# Minibinder against an Aspergillus thioesterase domain-containing protein

The target is a thioesterase domain-containing protein from Aspergillus, and the binder is a 70-residue minibinder.

Target sequence: MGPKSALDASSYQHPDGSEFYRRKIERILRILAKQGYEYDTLSSHPVSFFADQDPWGHVQAPQYTSIATTCVYRLFQSFEEVLGDRLFEDLFRSRGVGVVTNRYSTKIRRPVKYPDLLITGIRIEGVRRDRFFSRIVNWSCAQDAVVSETDCSHVFFHHRSGSPVDLSREEDGWKKLHPVLQERCDASAKKWRAAEPETGSKSMAAKL

Starting binder, the first parent sequence: GLTPREREEREDDKEMAELALSNLQRQIRILQRKLKSGKSSDDLIALVIEMVQDRLRDFITYYRKYRKLS

Here is the predicted structure of the unmutated complex.
């Protein structure tokens, strides 16, 4: 179940009125932007008492994947300026070249309970000829800490063959996308190194 | 006057406001193109509207903080 409206997915509903998390949100957004998370993808997700929690009051593991998927959609939307309208629509129409997230690996560091507000972002951590890797973070305002990380592998493939696609050998916007992904990955890595955040799991790209 | 810490915070807030404004402008251009074409799904339109709302809120937040120290 996705959001029924943009207002349900925004920070429009703050638990204590308008200001309790606002200073935390401001600081967290600045931290994540400096760490190399893609600013376009930074968003907030209020934890819903009925929609997100199991009967014992903890956010369920599938809900972390749902939040991650929304974040991945924001990242993919950022490809439209490079791909152009036609190729961007192909991502959603099962023709030509597509992209699939063929692996999600979620580490839940701390359980999350209502009321809370999660700040979510994604960074590109590796690029190959036919795929790229990303890391999605959730930062809990209530706990003021990273509570989960999701590592993703995103594979480009040709719908007809099902085979991975070497983007550098494509024509048109797909060929242009590859160096853009690499540039954004490099920029993210530079910011990450400069920020020296706490040690986390190694990136999926580094493990391969 | 401003302390060194307050001066640094003001510059950080300005930078964040500028980042938010730049991204907001980009999302508005995307939204305008999608509306002109008329071919985007309702879900894609809603997503970009969310992105516009997020960046506008960010800009207002950081600009107010910047003004408070100016």
């Amino acid at each position: 179940m996705g959001p029924k409206s943009a207002l349900d997915a925004s920070s429009y509903q703050h638990p204590d009125g308008s200001e309790f998390y606002r200073r935390k949100i401001e600081r967290i957004l600045r931290i994540l932007a400096k760490q190399g998370y893609e600013y376009d993808t930074l968003s907030s997700h209020p934890v819903s008492f009925f929609a997100d929690q199991d009967p014992w009051g903890h956010v369920q593991a599938p809900q972390y994947t749902s939040i991650a998927t929304t974040c991945v959609y924001r990242l993919f939307q950022s490809f439209e300026e490079v791909l152009g309208d036609r190729l961007f629509e192909d991502l959603f129409r099962s023709r030509g070249v597509g992209v699939v997230t063929n692996r999600y690996s979620t580490k839940i560091r701390r359980p999350v309970k209502y009321p809370d507000l999660l700040i979510t972002g994604i960074r590109i951590e590796g690029v190959r000829r036919d795929r790229f890797f990303s890391r999605i973070v959730n930062w809990s305002c209530a706990q003021d800490a990273v509570v989960s990380e999701t590592d993703c592998s995103h594979v480009f493939f040709h719908h007809r063959s099902g085979s991975p696609v070497d983007l550098s050998r494509e024509e048109d916007g797909w060929k242009k996308l590859h160096p853009v992904l690499q540039e954004r990955c490099d920029a993210s890595a530079k910011k990450w190194r400069a920020a020296e955040p706490e040690t986390g799991s190694k990136s999926m790209a580094a493990k391969l | 006057g401003l302390t060194p810490r307050e001066r640094e915070e003001r510059e950080d807030d300005k930078e964040m406001a500028e980042l938010a404004l730049s991204n907001l402008q980009r999302q508005i251009r995307i939204l305008q193109r999608k509306l002109k074409s008329g071919k985007s799904s309702d879900d894609l339109i809603a997503l970009v509207i969310e992105m516009v709302q997020d960046r506008l809120r960010d800009f207002i937040t950081y600009y107010r903080k910047y003004r408070k120290l100016s």

Everything below is computed, not measured: a structure prediction model supplies the complexes, and its interface score, not an assay, decides whether a mutant counts as better, worse or unchanged.

## 1. T61→K

The modeled complex suggests that T61→K, versus the parent sequence, greatly loosens binding to the target. The parent is kept. T61 sits on the binder's helix 2, where it hydrogen-bonds to target R22 and rests against target E26. With lysine there, the model no longer settles on a dependable placement for the residue. A likely reason is charge: lysine brings a positive group up to R22, which is also positive, and the nearby acid E26 does not appear to make up for it.

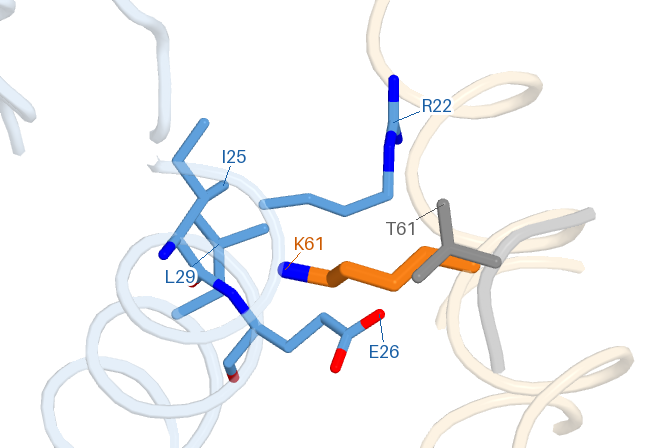
Close-up of T61→K laid onto the earlier design's pose, with the old side chain in gray, the new one in orange and target residues R22, I25, E26 and L29 in blue. Throughout, dashed lines are the polar contacts of just the one model drawn; some don't hold up in repeat predictions, and the text doesn't count them.

## 2. A20→L + R57→Q

Next to the parent sequence, the A20→L + R57→Q mutant is predicted to bind the target worse, so it is dropped. A20, on helix 1, lies against target Y39, and leucine still does. R57, on helix 2, only grazes target R22, and glutamine only grazes D8. The larger change is around them, because the whole pose moves. M16 gains Y39 and Q27 gains a hydrogen bond to Q77, but N23 loses Y39, R33 loses its salt bridge with E80 and L47 loses Y73. The bulkier leucine may push the helix off its seat, though the pair doesn't show which substitution is responsible.

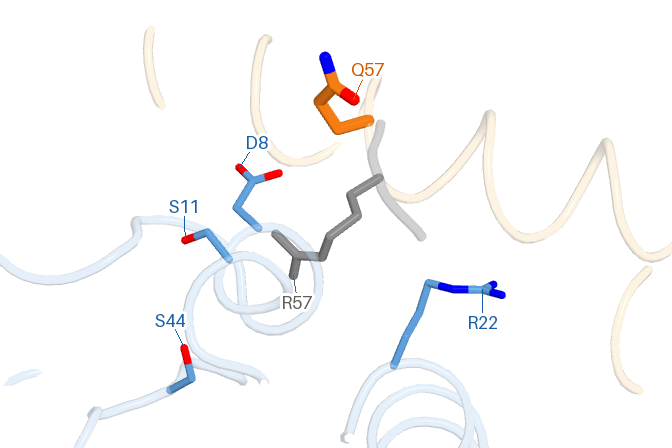
Close-up of R57→Q with target residues D8, S11, R22 and S44.

## 3. D58→M + K65→R

Versus the parent sequence, the D58→M + K65→R mutant is probably a much weaker binder by the model's estimate. The parent stays. Both positions are on helix 2. D58 hydrogen-bonds to target Y39 and packs against it, while K65 forms a salt bridge with target E26 despite having R23 and R30 close by. In the mutant, neither new side chain has a reliable modeled position. Methionine cannot replace the carboxylate's hydrogen bond to Y39, which plausibly hurts. Arginine keeps lysine's charge, but the two effects cannot be separated here.

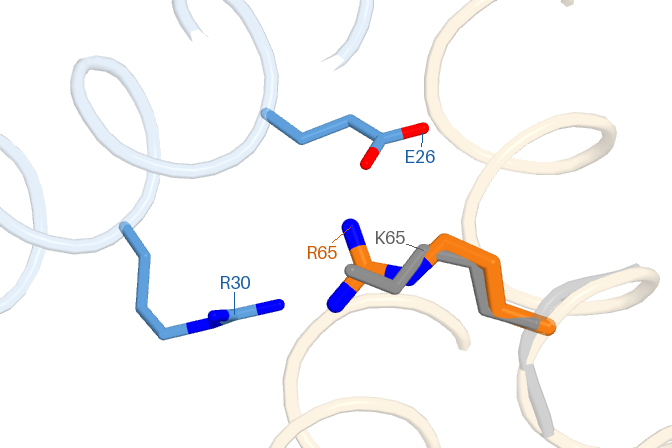
Close-up of K65→R laid onto the earlier design's pose, with target residues E26 and R30.

## 4. D54→E

In the D54→E mutant, the interaction with the target is predicted to be preserved, with no real difference from the parent sequence, which remains in place. D54, on helix 2, forms a salt bridge with target R74, and glutamate forms the same one. That fits the chemistry, since both side chains are acids and differ only in length. Some neighbors trade contacts: M16 picks up L29 and Y39, while K34 loses its salt bridge with E80, L44 loses F92 and V48 loses Q77.

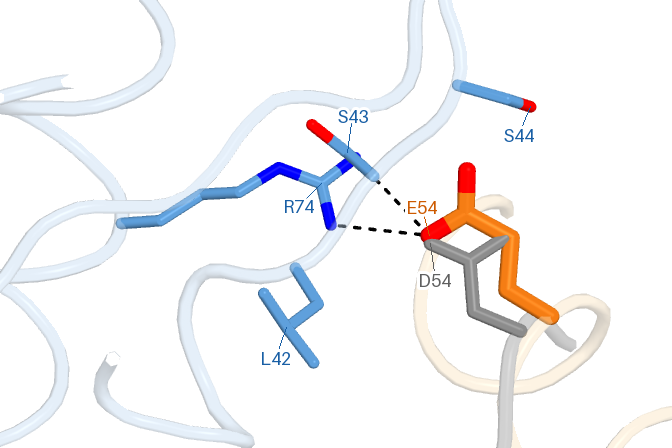
Close-up of D54→E with target residues L42, S43, S44 and R74.

## 5. M51→D

Predicted binding with M51→D worsens sharply, and the parent sequence is retained. M51 is on the inner face of helix 2, packed against target D40 and R74. Aspartate leaves the model without a trustworthy pose at this position. The substitution swaps a long, greasy side chain for a short acid, which gives up packing surface and puts a negative charge near D40, itself negative. R74 could in principle attract the new acid, but evidently that is not enough in the model.

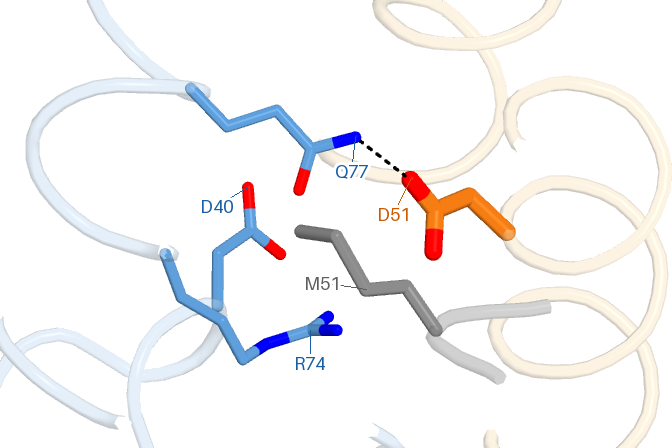
Close-up of M51→D with target residues D40, R74 and Q77.

## 6. N23→S

For N23→S, predicted binding to the target is higher, and this mutant becomes the new parent sequence. N23, on helix 1, packs on target Y39 and D40. Serine keeps the Y39 contact and hydrogen-bonds to D40 instead of merely lying against it. A small hydroxyl beside an acid is a comfortable match, which may account for the gain. The surroundings are mixed: I30 gains Q77, but R26 loses its packing on E81 and R33 its salt bridge with E80.

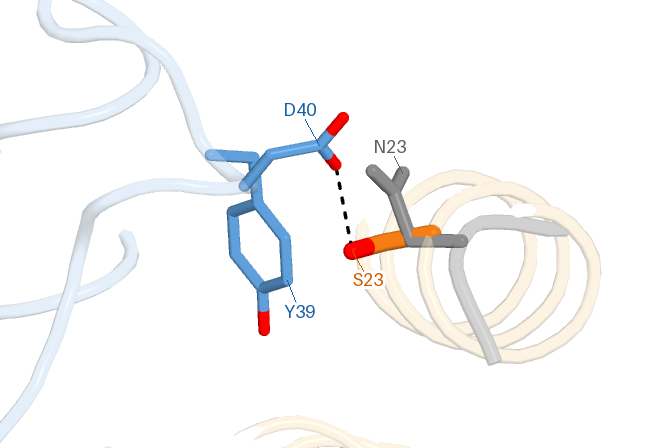
Close-up of N23→S with target residues Y39 and D40.

## 7. D43→E

The modeled complex suggests that D43→E, versus the parent sequence, tightens binding to the target. The substitution is carried forward. Residue 43 is on helix 2 and has no lasting contact with the target, either as aspartate or as glutamate. The charge is unchanged and the side chain is only slightly longer. The contacts therefore offer no explanation for the improvement.

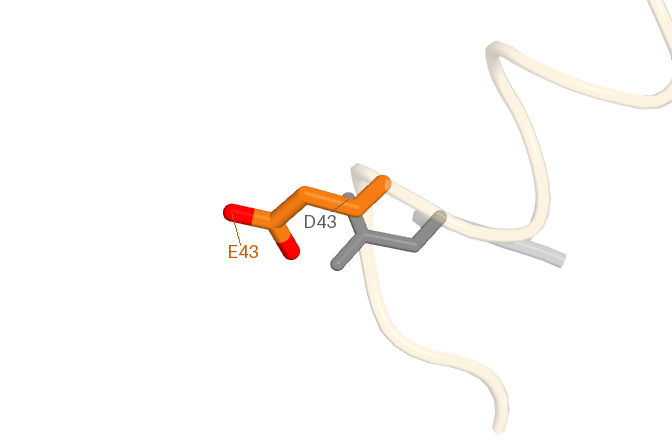
Close-up of D43→E, where no target residue is close enough to be drawn.

## 8. D13→F + I30→V + M51→R

Next to the parent sequence, the D13→F + I30→V + M51→R mutant is predicted to bind the target about equally well, so the parent doesn't change. On helix 1, D13 has a salt bridge with target R30 but also sits near the acid E26; phenylalanine packs on R30 instead. I30 moves from Q77 to E80 and E81 on becoming valine. On helix 2, R51 replaces methionine's packing on D40 and R74 with a salt bridge to E80, a natural pairing of opposite charges. The pose shifts, E8 gains a salt bridge with K34, and E50 loses one with R74. Gains and losses seem to cancel.

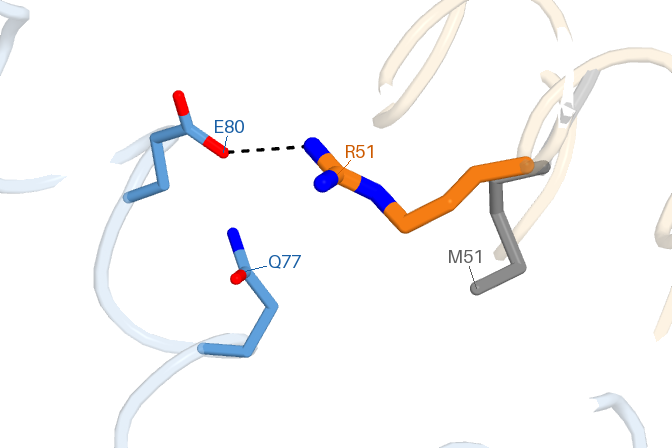
Close-up of M51→R, the old binder laid onto the new pose, with target residues Q77 and E80.

## 9. D13→F + M51→R + D54→V

Versus the parent sequence, the D13→F + M51→R + D54→V mutant is probably the stronger binder, according to the prediction, and it becomes the new parent. F13 again packs on target R30 and R51 again pairs with E80. D54, which has no stable contact in this parent, becomes a valine that packs on target S5. The pose shifts here too: L19 gains Y39, M16 gains L29 and I30 gains E80, while E50 loses R74 and R55 loses its hydrogen bond to the backbone of Y39. Compared with the previous mutant, this one keeps I30 and adds V54. Either difference, or both, could matter.

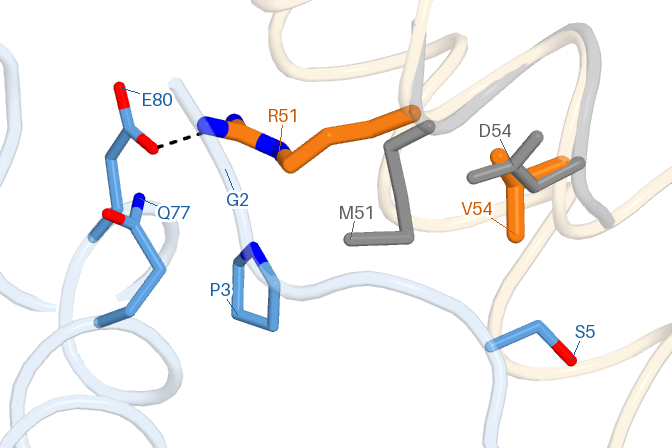
Close-up of M51→R and D54→V, the old binder laid onto the new pose, with target residues G2, P3, S5, Q77 and E80.

## 10. Y62→Q

In the Y62→Q mutant, the interaction with the target is predicted to be weakened, and the parent sequence holds its place. Y62, on helix 2, packs on target L7. Glutamine finds no lasting partner, probably because it is polar and lacks the aromatic ring that covers the leucine. The damage spreads to neighbors: R57 loses its salt bridge with D8, T61 its packing on L7, and K65 its packing on E26.

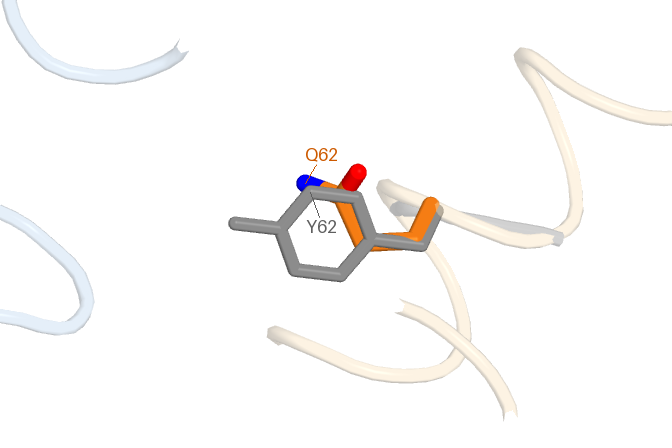
Close-up of Y62→Q, the old binder laid onto the new pose, where no target residue is close enough to be drawn.

## 11. R26→K + R33→K

Predicted binding with R26→K + R33→K worsens severely, so neither substitution is kept. Both are on helix 1. K26 retains what R26 has, a salt bridge with target D40 and packing on E81. R33 does much more in the parent: its side chain hydrogen-bonds to the backbone of E80 and E81, packs on G84 and D85, and forms a salt bridge with D85. K33 merely brushes E81. Positive charge alone appears insufficient there, and arginine's larger, multi-pronged head group is the likely difference. New contacts from S40, S41 and E43 don't compensate.

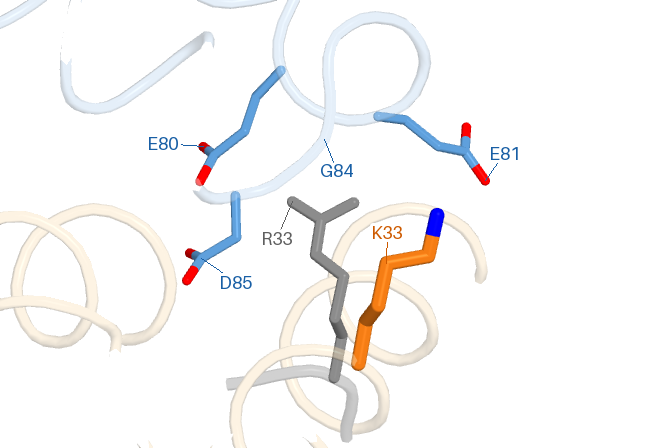
Close-up of R33→K with target residues E80, E81, G84 and D85.

## 12. A20→G + R57→Q

For A20→G + R57→Q, predicted binding to the target is lower, and the parent sequence stands. A20 packs on target Y39, whereas glycine, having no side chain, hardly reaches it. R57 now forms a salt bridge with target D8, which uncharged glutamine cannot do. R55 also loses its packing on Y39 and D58 its hydrogen bond to it, while E15 gains a salt bridge with K191. Both substitutions remove something useful, and their shares can't be told apart.

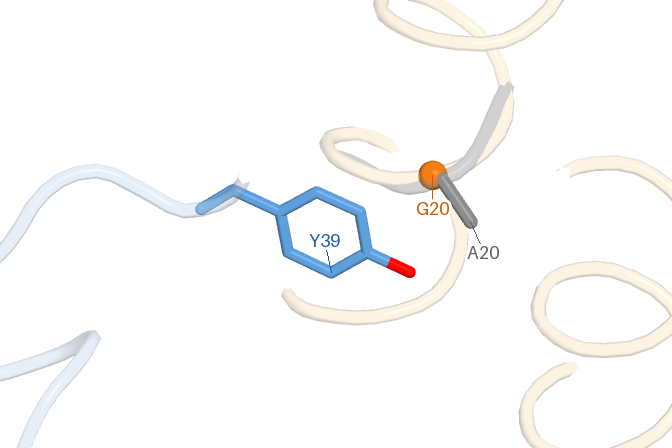
Close-up of A20→G with target residue Y39.

## 13. E50→L

The modeled complex suggests that E50→L, versus the parent sequence, loosens binding to the target. The parent remains. Position 50, on helix 2, has no steady contact before or after, so its own contacts explain nothing. The pose shifts, however, and V54 loses S5, R57 loses its salt bridge with D8 and D58 loses its hydrogen bond to S5. Gains from S41, E43 and L44 on target E89, R93 and F88 evidently don't cover that loss.

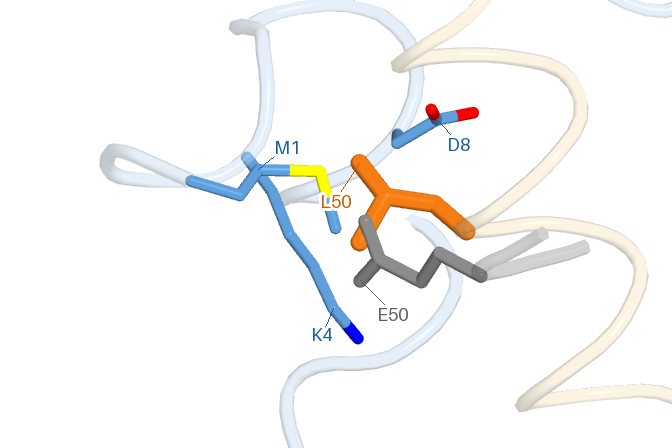
Close-up of E50→L with target residues M1, K4 and D8.

## 14. E15→F + T61→Y

Next to the parent sequence, the E15→F + T61→Y mutant is predicted to bind the target better, and it becomes the parent for what follows. E15, on helix 1, scarcely meets target K34 and K191; phenylalanine packs on both and on A33. On helix 2, T61 packs on target L7, and tyrosine keeps that contact while adding packing and a hydrogen bond to E26. K65 loses its own contacts with E26. Larger aromatic side chains probably cover more surface at both sites, but the pair doesn't reveal which one matters more.

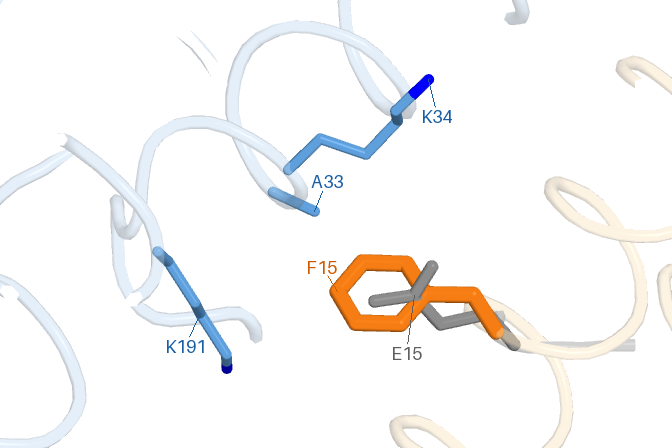
Close-up of E15→F with target residues A33, K34 and K191.

## 15. F15→M

Versus the parent sequence, the F15→M mutant is probably an equally good binder, as far as the model can tell, and the parent is kept. F15 packs on target A33, K34 and K191, while methionine holds on to K34 alone. D12 gains packing on R30. Methionine is also large and hydrophobic, so the position seems not to depend on an aromatic ring.

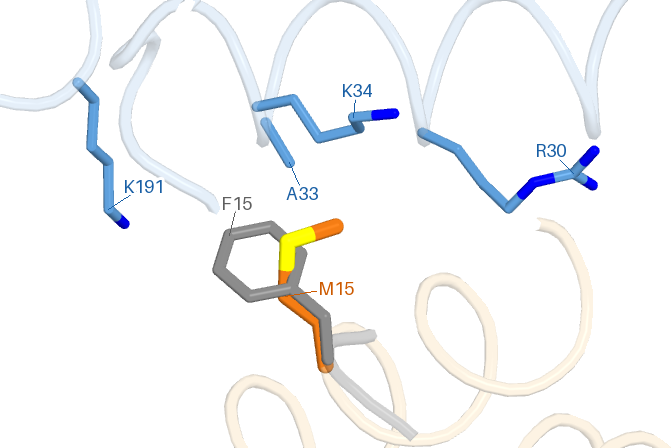
Close-up of F15→M with target residues R30, A33, K34 and K191.

## 16. D58→E

In the D58→E mutant, the interaction with the target is predicted to be preserved, leaving the parent sequence unchanged. D58 hydrogen-bonds to target S5 and Y39 and packs on L7. Glutamate keeps all of this and adds packing on S5 and Y39. Either acid appears to serve, and the extra packing brings no clear benefit.

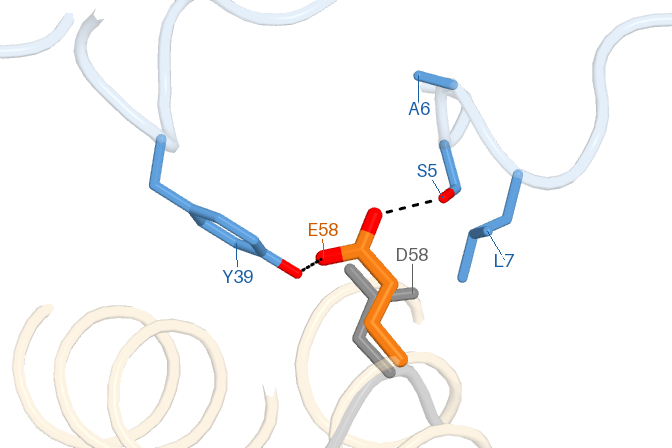
Close-up of D58→E with target residues S5, A6, L7 and Y39.

## 17. R26→Y + Y62→H

Predicted binding with R26→Y + Y62→H worsens, and the parent sequence is retained. Y26 gives up the salt bridge with target D40 but hydrogen-bonds to the backbone of S78, E80 and E81. H62 only skims L7 and Y39, where Y62 packs firmly on L7. F13 also loses R30 and F15 loses K191. Histidine's smaller, more polar ring is probably a poorer cover for leucine, in line with the Y62→Q result, but the part played by R26→Y stays open.

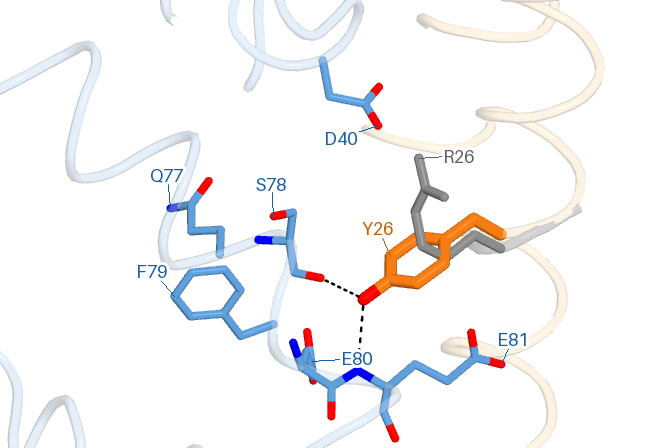
Close-up of R26→Y with target residues D40, Q77, S78, F79, E80 and E81.

## 18. R33→E + R51→F

For R33→E + R51→F, predicted binding to the target is lower, and the parent sequence is not replaced. E33 loses R33's whole network and just touches target D85; an acid facing E80, E81 and D85 likely meets repulsion. F51 still packs on P3 and adds Q77, but has no charge to pair with E80. New hydrogen bonds from Q27 to Q77 and from S37 to D85 don't restore the balance. Again, the two substitutions can't be weighed separately.

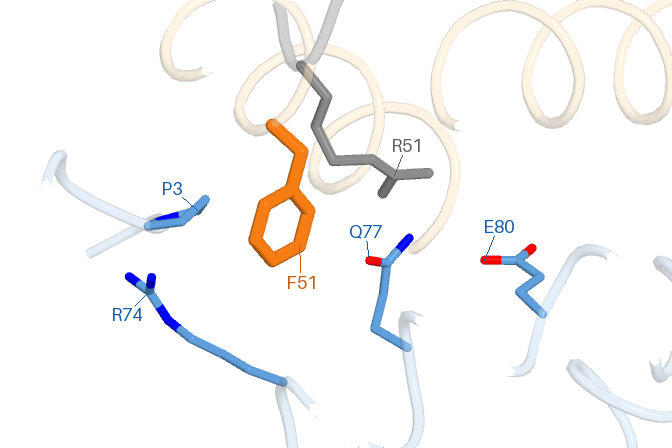
Close-up of R51→F with target residues P3, R74, Q77 and E80.

## Final sequence

The overall best is the E15→F + T61→Y mutant from trial 14. It carries seven substitutions relative to the start (D13→F, E15→F, N23→S, D43→E, M51→R, D54→V and T61→Y) and is predicted to bind far better than the starting design, with a confidently modeled interface.

Final binder sequence: GLTPREREEREDFKFMAELALSSLQRQIRILQRKLKSGKSSDELIALVIERVQVRLRDFIYYYRKYRKLS

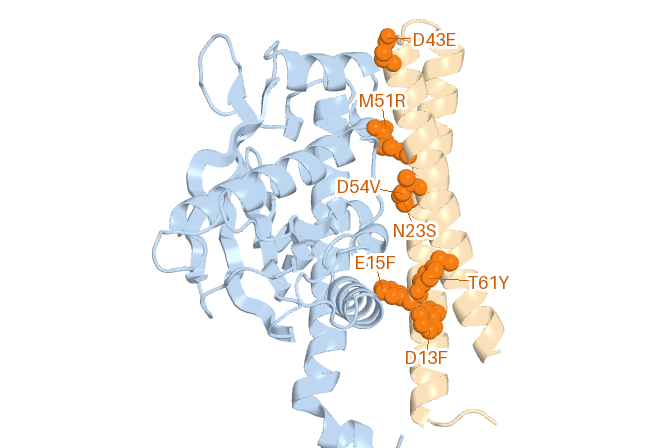
The whole final complex, with the target in pale blue, the binder in pale orange and the side chains that differ from the start as orange spheres.

## What this target wants from a binder

The predictions favor a two-helix binder that matches charge at the rim and packs hydrophobic or aromatic side chains between. On helix 1, R33 faces the target's acidic stretch of E80, E81 and D85. Both mutants that replace it lose its network and score worse, even with lysine, so arginine looks like the choice, although each carried a second substitution. R26 pairs with D40; lysine keeps those contacts, but no mutant tests the position alone. A small serine at 23 suits Y39 and D40. Position 20 is best left as alanine, with the caution that leucine and glycine were each tried only alongside R57→Q.

Position 15 favors a large hydrophobic side chain over K34 and K191, and phenylalanine and methionine are predicted to do equally well.

On helix 2, Y62 should stay aromatic and large enough to cover L7. Position 61 accepts tyrosine within a successful pair, while lysine, next to R22, is strongly disfavored. Position 58 wants an acid, aspartate or glutamate, to hydrogen-bond with Y39. Position 51 works with arginine, which pairs with E80, and an acid there is to be avoided. Valine at 54 appears in an improved mutant, but its own share is unproven.

Finally, positions without direct contact still count: D43→E helps and E50→L hurts in the model, and contacts at those sites explain neither.